Fitting a nanobody to the C-terminal domain of EF-1-gamma

The site considered here, on the C-terminal domain of human elongation factor 1-gamma, poses a mixed chemical problem. A glutamate, lysines, aromatic rings and an exposed strand edge lie close together, so one nanobody must accommodate opposite charges, nonpolar surface and unpaired backbone groups. All structures and outcomes below are computed, and none has been tested by experiment.

Target sequence: AKDPFAHLPKSTFVLDEFKRKYSNEDTLSVALPYFWEHFDKDGWSLWYSEYRFPEELTQTFMSCNLITGMFQRLDKLRKNAFASVILFGTNNSSSISGVWVFRGQELAFPLSPDWQVDYESYTWRKLDPGSEETQTLVREYFSWEGAFQHVGKAFNQGKIFK

Starting nanobody: EVQLVESGGGVVQPGGSLRLSCAASGFTVSKNAMYWYRQAAGIERELIASIYTLGTTEYVDSVKGRFTISRDNSENTMYLQMNSLRAEDTGLYYCAATVRISNKDERRMYWGQGTLVTVSS

This is the structural model for those sequences.
Amino acid sequence: AKDPFAHLPKSTFVLDEFKRKYSNEDTLSVALPYFWEHFDKDGWSLWYSEYRFPEELTQTFMSCNLITGMFQRLDKLRKNAFASVILFGTNNSSSISGVWVFRGQELAFPLSPDWQVDYESYTWRKLDPGSEETQTLVREYFSWEGAFQHVGKAFNQGKIFK
Amino acid sequence: EVQLVESGGGVVQPGGSLRLSCAASGFTVSKNAMYWYRQAAGIERELIASIYTLGTTEYVDSVKGRFTISRDNSENTMYLQMNSLRAEDTGLYYCAATVRISNKDERRMYWGQGTLVTVSS
């Protein structure tokens, strides 16, 4: 199958370099400054996702498995995406939301039959990379530090797709 | 194994002070965001103070100016200094931390068992 991103112009943002810094360096003082210095807003996009059925999230271990299962089915997307997805709350009072980086300007999942996970169970909102809202979301979701004021529930567990 | 153990709770008169401690094991307090939550009877836990990895602190309005979160890296312990205590501060106080659990950048919130603070005459 053809790479659905092959038609895009080359990008100066090298996702693998960001991923290496993210994994090996301090997130706030090294990885995030690198991200914003090198992010190519014309070649990549940022998205906020929120699971649509929080009332169905009754047990936190099952909610974590939902996130892990999604990531496992997306192995072939890893070189063109990065995400932080967080479970908030406790049994019977949970939510899931995340911040995603995708190659190109489109939501990635419909672009390939290999990536047909249950993405429609989430809402997806494209983020403006220049906005303060986006900078706060990226900082909080990639570092897992902050108030997460938009959520109103305590951090439970975070997972990185890379 | 990650553990958080609170201590320092007790009974104190209004206007008094207490210092809570949270002894950590299985991770380094200076390298992880840490938090104090409190829970009054019949109410969900509320975040009251945060200390982040770079040392920045945040507080909810109801405790600003009265409570101070800090940590002592040599003792691997976080503290909450509570001054000018009020009856409304009565509750079970929990420390919590987000701790890295794998090389795949998974983090989990861990909780202590709580220490009871009672503000009464």

Numbering runs sequentially along each chain and follows no antibody scheme. In the starting model, binder Ala33, Tyr52 and Thr53 gather around target Glu145. The binder's CDR3 loop runs beside the target strand from Asn156 to Ile160, while framework Tyr37 and Trp111 rest against target Ala154. Each mutant is made from and compared with the reference, meaning the best design so far.

Tyr52→Gln with Leu54→Glu, both in CDR2: by prediction, a far worse binder. In the reference, the tyrosine lies against target Glu145 and Gly146, and the leucine meets target Leu28. The mutant cannot be placed reliably, so its contacts are unknown, but losing nonpolar surface while adding an acid near a glutamate is a plausible cause.

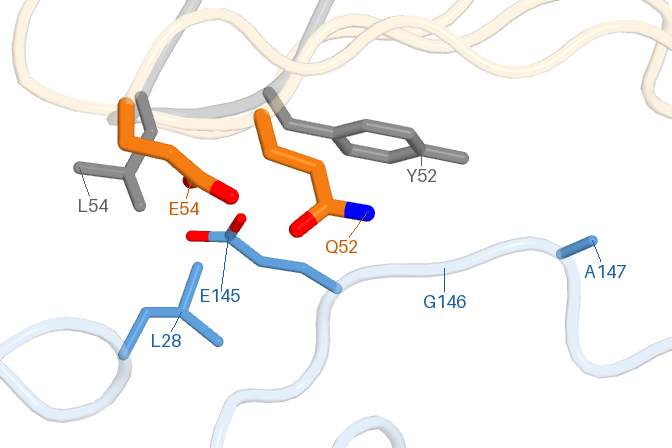
Tyr52→Gln and Leu54→Glu, with old side chains in gray, new ones in orange, and target Leu28, Glu145, Gly146 and Ala147 in blue. In every panel, a dashed line is a polar contact in that particular model; the description keeps to bonds found in a majority of the models.

Carrying Thr53→Asn in CDR2 and Lys104→Met and Glu106→Asp in CDR3, the binder is predicted to attach less firmly. Asn53 keeps the backbone hydrogen bond to target Glu145 but loses threonine's side-chain bond and packing. The shorter Asp106 retains the salt bridge to target Lys159 without lying against it. Met104 only grazes target Ser23, and a new hydrogen bond from framework Glu44 to target Ser93 evidently fails to compensate.

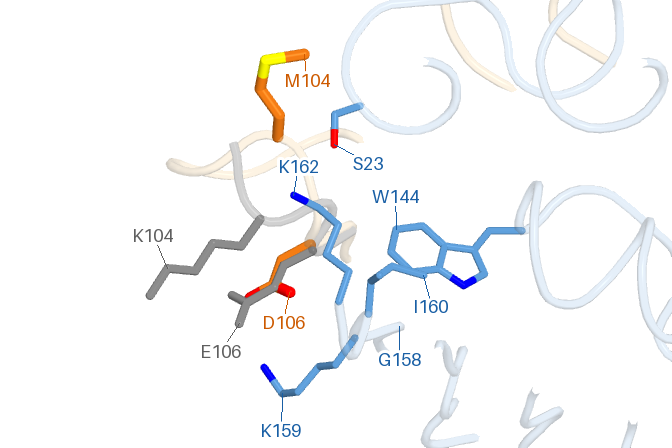
Glu106→Asp and Lys104→Met, with target residues including Ser23 and Lys159.

Arg100→Pro, Lys104→Pro and Arg108→Met, all in CDR3, leave the predicted hold on the target far tighter, and this mutant becomes the reference. Positions 100 and 104 have no lasting target contact before or after, and Met108 rests on target Gln157 without arginine's hydrogen bond. These contacts do not explain the gain. The prolines may stiffen the loop, or shedding positive charges may ease its approach to the target's lysines.

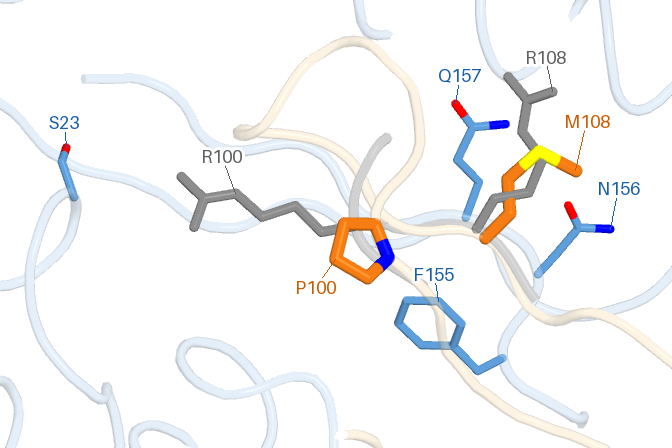
Arg108→Met and Arg100→Pro, with target Ser23, Phe155, Asn156 and Gln157.

Glu106→Asp, Arg107→Ile and Met108→Tyr: probably a neutral change in computed binding, and the reference stays. Asp106 again keeps only the salt bridge to target Lys159, and Tyr108 takes methionine's place against target Gln157. Like arginine, Ile107 contacts target Trp144 and Phe155 and pairs its backbone with target Gly158, which suggests that position 107 can do without a positive charge.

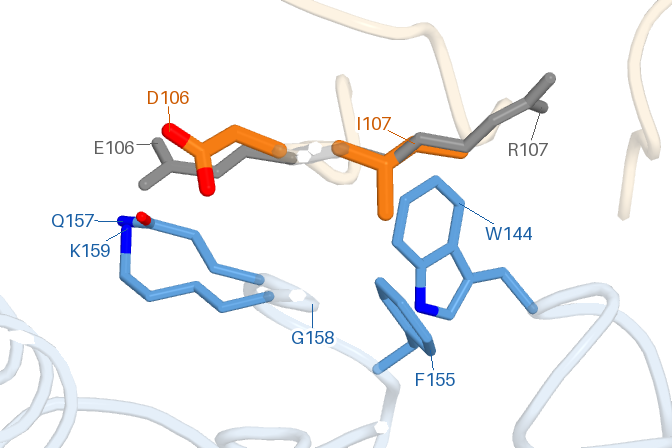
Arg107→Ile and Glu106→Asp, with target residues including Trp144, Phe155 and Lys159.

With Asp105→Trp and Glu106→Trp, the binder is expected to attach far less firmly. In the reference, Asp105 forms a salt bridge with target Lys162, as Glu106 does with target Lys159. The tryptophans reach additional surface, including target Tyr22, Ser23 and Cys64, but both bridges disappear and neighbouring CDR3 contacts are lost. Added bulk appears to be a poor substitute for charge pairing here.

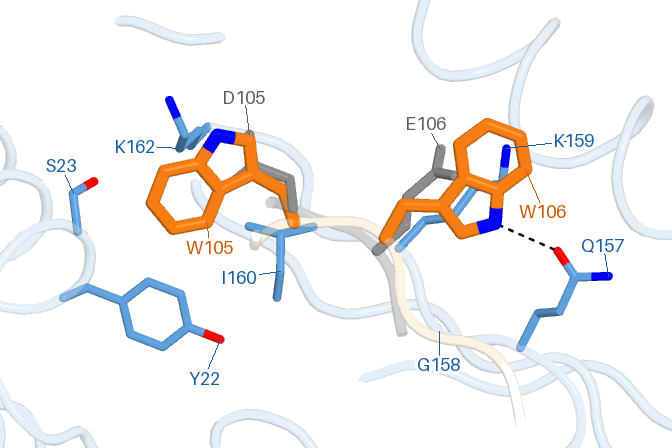
Asp105→Trp and Glu106→Trp, with target residues including Tyr22, Lys159 and Lys162.

Asn32→Ser in CDR1, with Thr98→Arg and Met108→Arg in CDR3, leaves the modelled hold far looser. Asn32 has no regular partner in the reference, whereas Thr98 touches target Phe155 and Met108 touches target Gln157. No dependable complex emerges for the mutant. Because the starting design accommodates Arg108, suspicion falls on the charge that Arg98 would bring to an aromatic surface, although that mutation is not isolated.

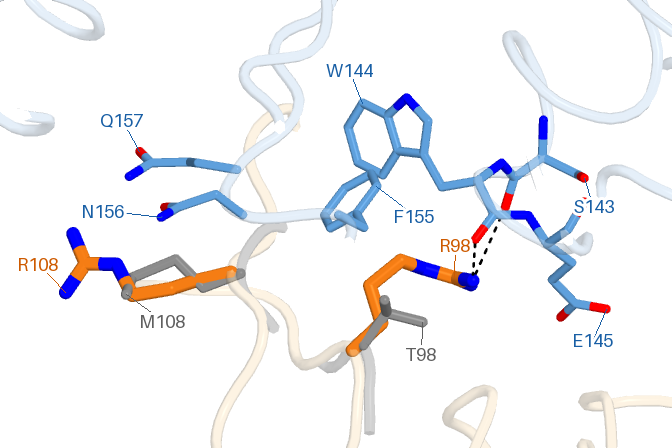
Thr98→Arg and Met108→Arg, with target residues including Trp144, Phe155 and Gln157.

Tyr52→Asp, Pro100→Glu and Met108→Arg: a far worse binder, according to the prediction. The mutant's position on the target is too uncertain to assign contacts. Aspartate would replace the ring beside target Glu145 with a like charge, which may be repelled. The other mutations remove part of the combination that produced the reference and could share the blame.

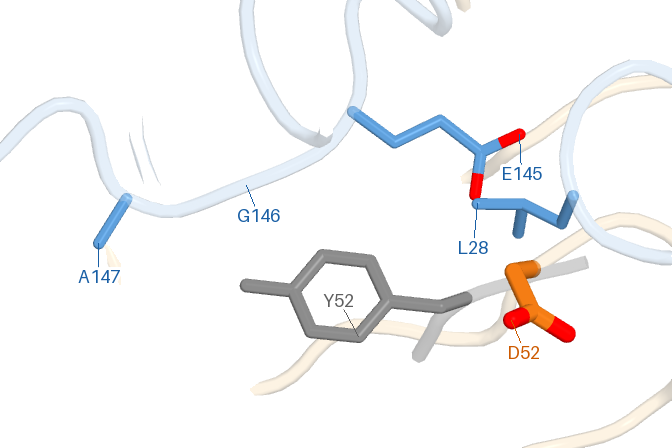
Tyr52→Asp, with target Leu28, Glu145, Gly146 and Ala147.

Bearing Tyr52→Asn and Leu54→Val, the binder is predicted to attach much less firmly. Asn52 merely brushes target Leu28 and Glu145, and Val54 loses leucine's contact with target Leu28. The unchanged Thr53 also loses its hydrogen bonds and packing with target Glu145, although binder Tyr35 gains a bond to the backbone of target Trp144. The larger side chains may therefore help to seat the threonine between them.

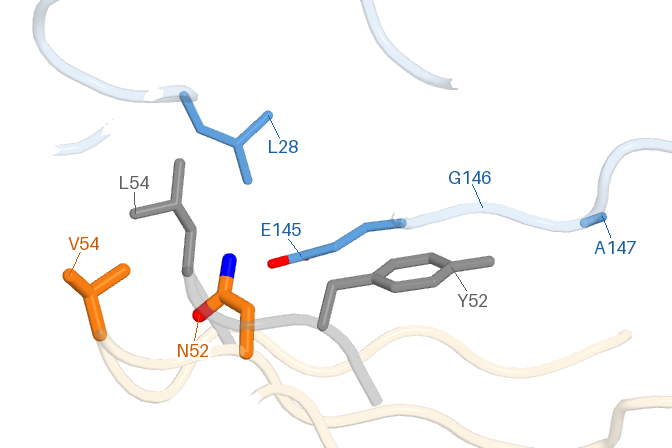
Tyr52→Asn and Leu54→Val, with target Leu28, Glu145, Gly146 and Ala147.

Tyr52→Asn, Asp105→Arg and Glu106→Gln make the computed hold far looser than that of the reference. This mutant gives up the ring against target Glu145 and Gly146, together with the acids that pair with target Lys162 and Lys159. Arg105 may also be repelled by those lysines, but there is no trustworthy arrangement in which to check.

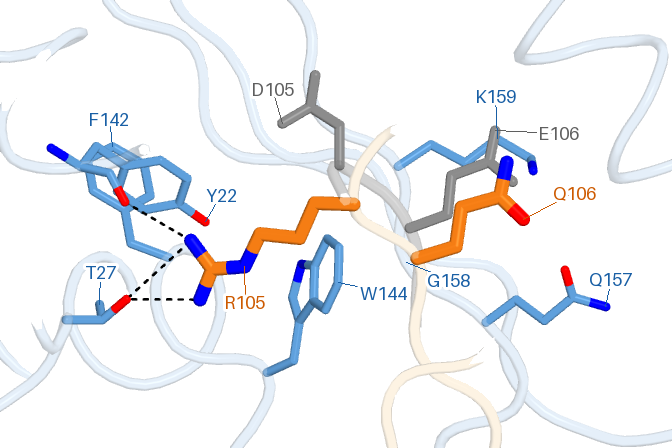
Asp105→Arg and Glu106→Gln, with target residues including Tyr22, Trp144 and Lys159.

Tyr52→Lys, Thr53→Trp and Asp105→Trp: predicted to be a far worse binder. The model finds no convincing placement, so only the old contacts can guide us. The mutations remove the ring and hydroxyl group that engage target Glu145 and the acid that engages target Lys162, and probably disturb CDR2 and CDR3 at once.

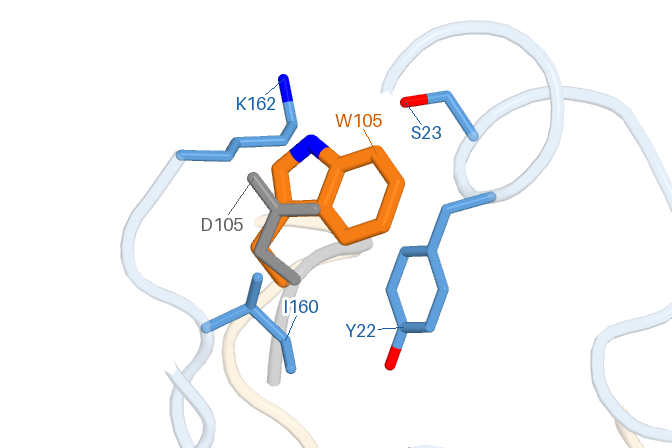
Asp105→Trp, with target Tyr22, Ser23, Ile160 and Lys162.

Carrying Tyr52→Phe, Ile101→Phe and Met108→Lys, the binder is expected to attach less firmly. Phe52 preserves the contacts with target Glu145 and Gly146, and Phe101 in CDR3 settles against target Gln157, which isoleucine only skims. Lys108, however, loses methionine's close contact with that glutamine. The cost could come from the added positive charge or the missing tyrosine hydroxyl, and the larger residue at 101 cannot be excluded.

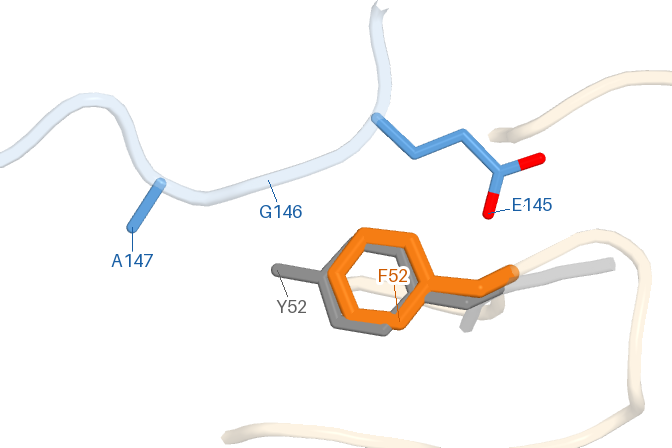
Tyr52→Phe, with target Glu145, Gly146 and Ala147.

Thr98→Ser and Arg107→Leu leave the predicted hold looser. Leu107 reproduces arginine's contacts with target Trp144, Phe155 and Gly158. Ser98, lacking threonine's methyl group, no longer rests on target Phe155, and binder Met108 slips from target Gln157. The pattern suggests that nonpolar surface at position 98 is useful.

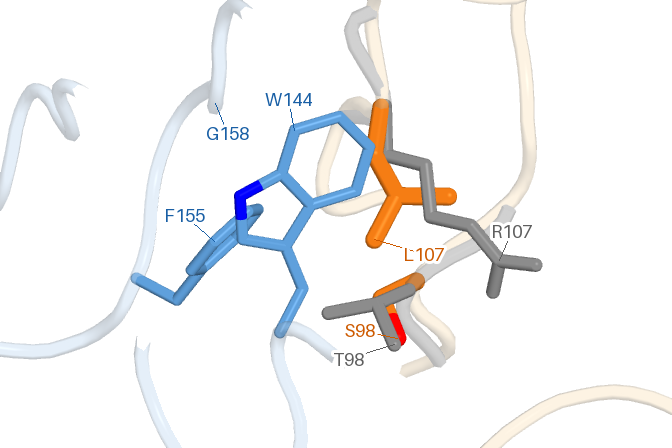
Arg107→Leu and Thr98→Ser, with target Trp144, Phe155 and Gly158.

Tyr52→Thr, Thr53→His and Arg107→Phe: probably neutral for modelled binding, and not carried forward. Thr52 makes only glancing contacts, but His53 keeps the hydrogen bonds to target Glu145, adds one to target Asp26 and meets target Leu28. Phe107 retains arginine's partners and extends to target Ile160. These gains may offset the missing tyrosine, which is evidently replaceable in some surroundings.

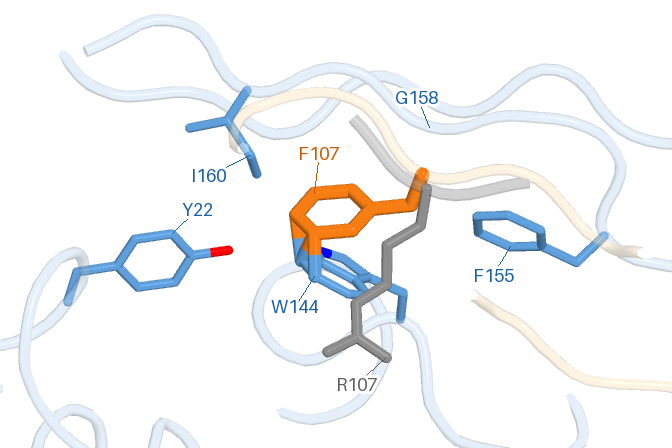
Arg107→Phe, with target residues including Trp144, Phe155 and Ile160.

With Tyr35→Thr in CDR1 and Met108→Leu, the binder is predicted to attach far less firmly. Tyr35 lightly touches target Trp144, Glu145 and Gly146, whereas Thr35 has no persistent partner, and framework Leu47 loses contact with target Ala147. Leu108 still meets target Gln157 and adds target Asn156. Such modest changes hardly explain so large a loss; perhaps the tyrosine supports the surrounding loops.

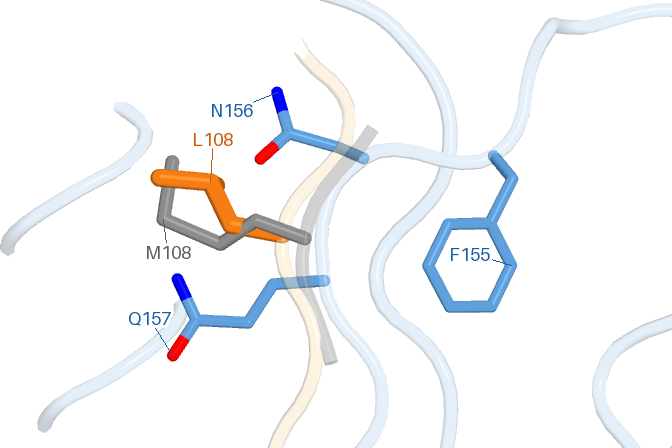
Met108→Leu, with target Phe155, Asn156 and Gln157.

Glu106→Ser and Met108→Gln loosen the computed hold. Serine is short and uncharged, and the salt bridge to target Lys159 is lost. Gln108 exchanges packing for a hydrogen bond to target Gln157, while binder Asp105 and Arg107 lose their packing against target Ile160 and Phe155, respectively. The new bond apparently cannot repay these losses along the strand.

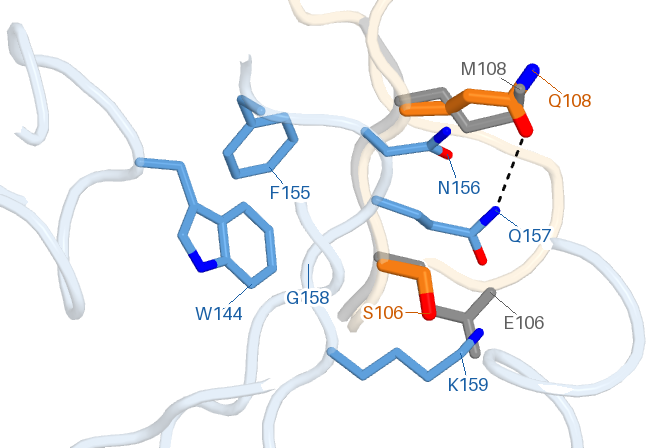
Glu106→Ser and Met108→Gln, with target residues including Gln157 and Lys159.

Thr53→Arg with Glu106→Leu: by prediction, a far worse binder. Arg53 replaces threonine's side-chain hydrogen bond to target Glu145 with a salt bridge and also bonds to the backbone of target Ser143. Leu106 lies along target Lys159 but cannot pair with its charge. That loss is a likely contributor, consistent with the other mutants lacking an acid at 106, though the arginine may carry its own cost.

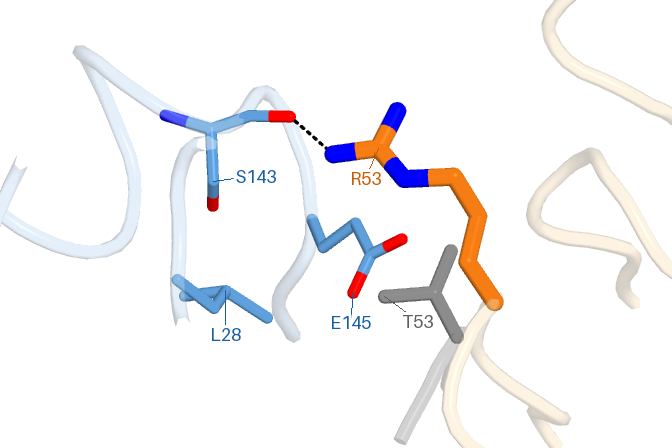
Thr53→Arg, with target Leu28, Ser143 and Glu145.

Carrying Thr98→Phe and Met108→His, the binder is expected to attach more firmly, and this mutant becomes the reference. Where threonine meets only target Phe155, Phe98 also reaches target Trp144 and Gln157. His108 both rests against that glutamine and hydrogen-bonds to it. Binder Tyr35 gains contact with target Phe155, and Tyr52 bonds to the backbone of target Gly146. Fuller coverage of the aromatic patch is a reasonable explanation, but neither mutation can be credited alone.

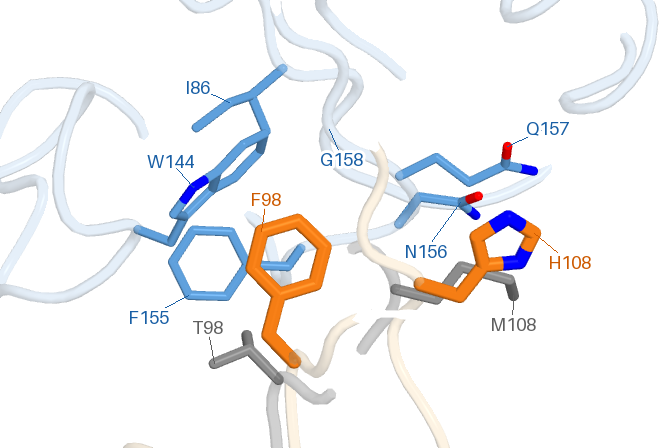
Thr98→Phe and Met108→His, with target residues including Trp144, Phe155 and Gln157.

Phe98→Ile, Ile101→Leu and His108→Met leave the predicted hold slightly tighter, and all are retained. Ile98 still covers target Trp144 and Phe155, while Leu101 takes up contact with target Gln157, which Met108 now only grazes. Binder Tyr35 leaves target Phe155 and replaces Tyr52 in bonding to target Gly146, and binder Leu47 rests on target Ala147. The small gain may reflect a better distribution of nonpolar bulk.

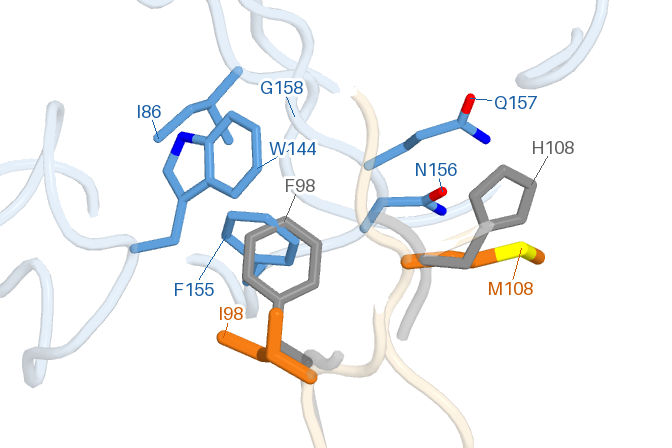
Phe98→Ile and His108→Met, with target residues including Trp144, Phe155 and Gln157.

This mutant is the best design overall, with a confidently modelled interface and far better predicted binding than the starting nanobody. It differs from the start by Thr98→Ile, Arg100→Pro, Ile101→Leu, Lys104→Pro and Arg108→Met, all in CDR3.

Final sequence: EVQLVESGGGVVQPGGSLRLSCAASGFTVSKNAMYWYRQAAGIERELIASIYTLGTTEYVDSVKGRFTISRDNSENTMYLQMNSLRAEDTGLYYCAAIVPLSNPDERMMYWGQGTLVTVSS

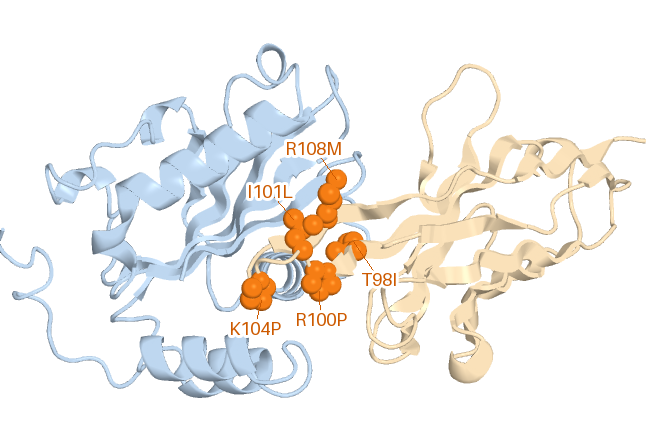
The whole final complex, with the target in pale blue, the binder in pale orange and side chains that differ from the start as orange spheres.

The predictions favor a binder whose CDR3 backbone, at positions 105, 107 and 109, pairs with target Ile160, Gly158 and Asn156. They favor acids at 105 and 106 opposite target Lys162 and Lys159, and a substantial nonpolar residue at 98, such as isoleucine or phenylalanine, against target Trp144 and Phe155. Position 107 appears to need a side chain that can lie on that tryptophan, charged or not, and target Gln157 can be covered from 101 or 108. Prolines at 100 and 104 with methionine at 108 are favored as a group, their separate contributions being unresolved.

Around target Glu145, the predictions favor keeping binder Tyr35, Tyr52 and Leu54, with a hydrogen-bonding threonine at 53, although a combination containing Thr52, His53 and Phe107 does about as well. The changes to avoid, each seen only alongside other mutations, are removing the acids at 105 and 106, placing a positive charge at 98 or 108, shrinking 35 or 98, and giving up the ring at 52 without supplying new contacts nearby.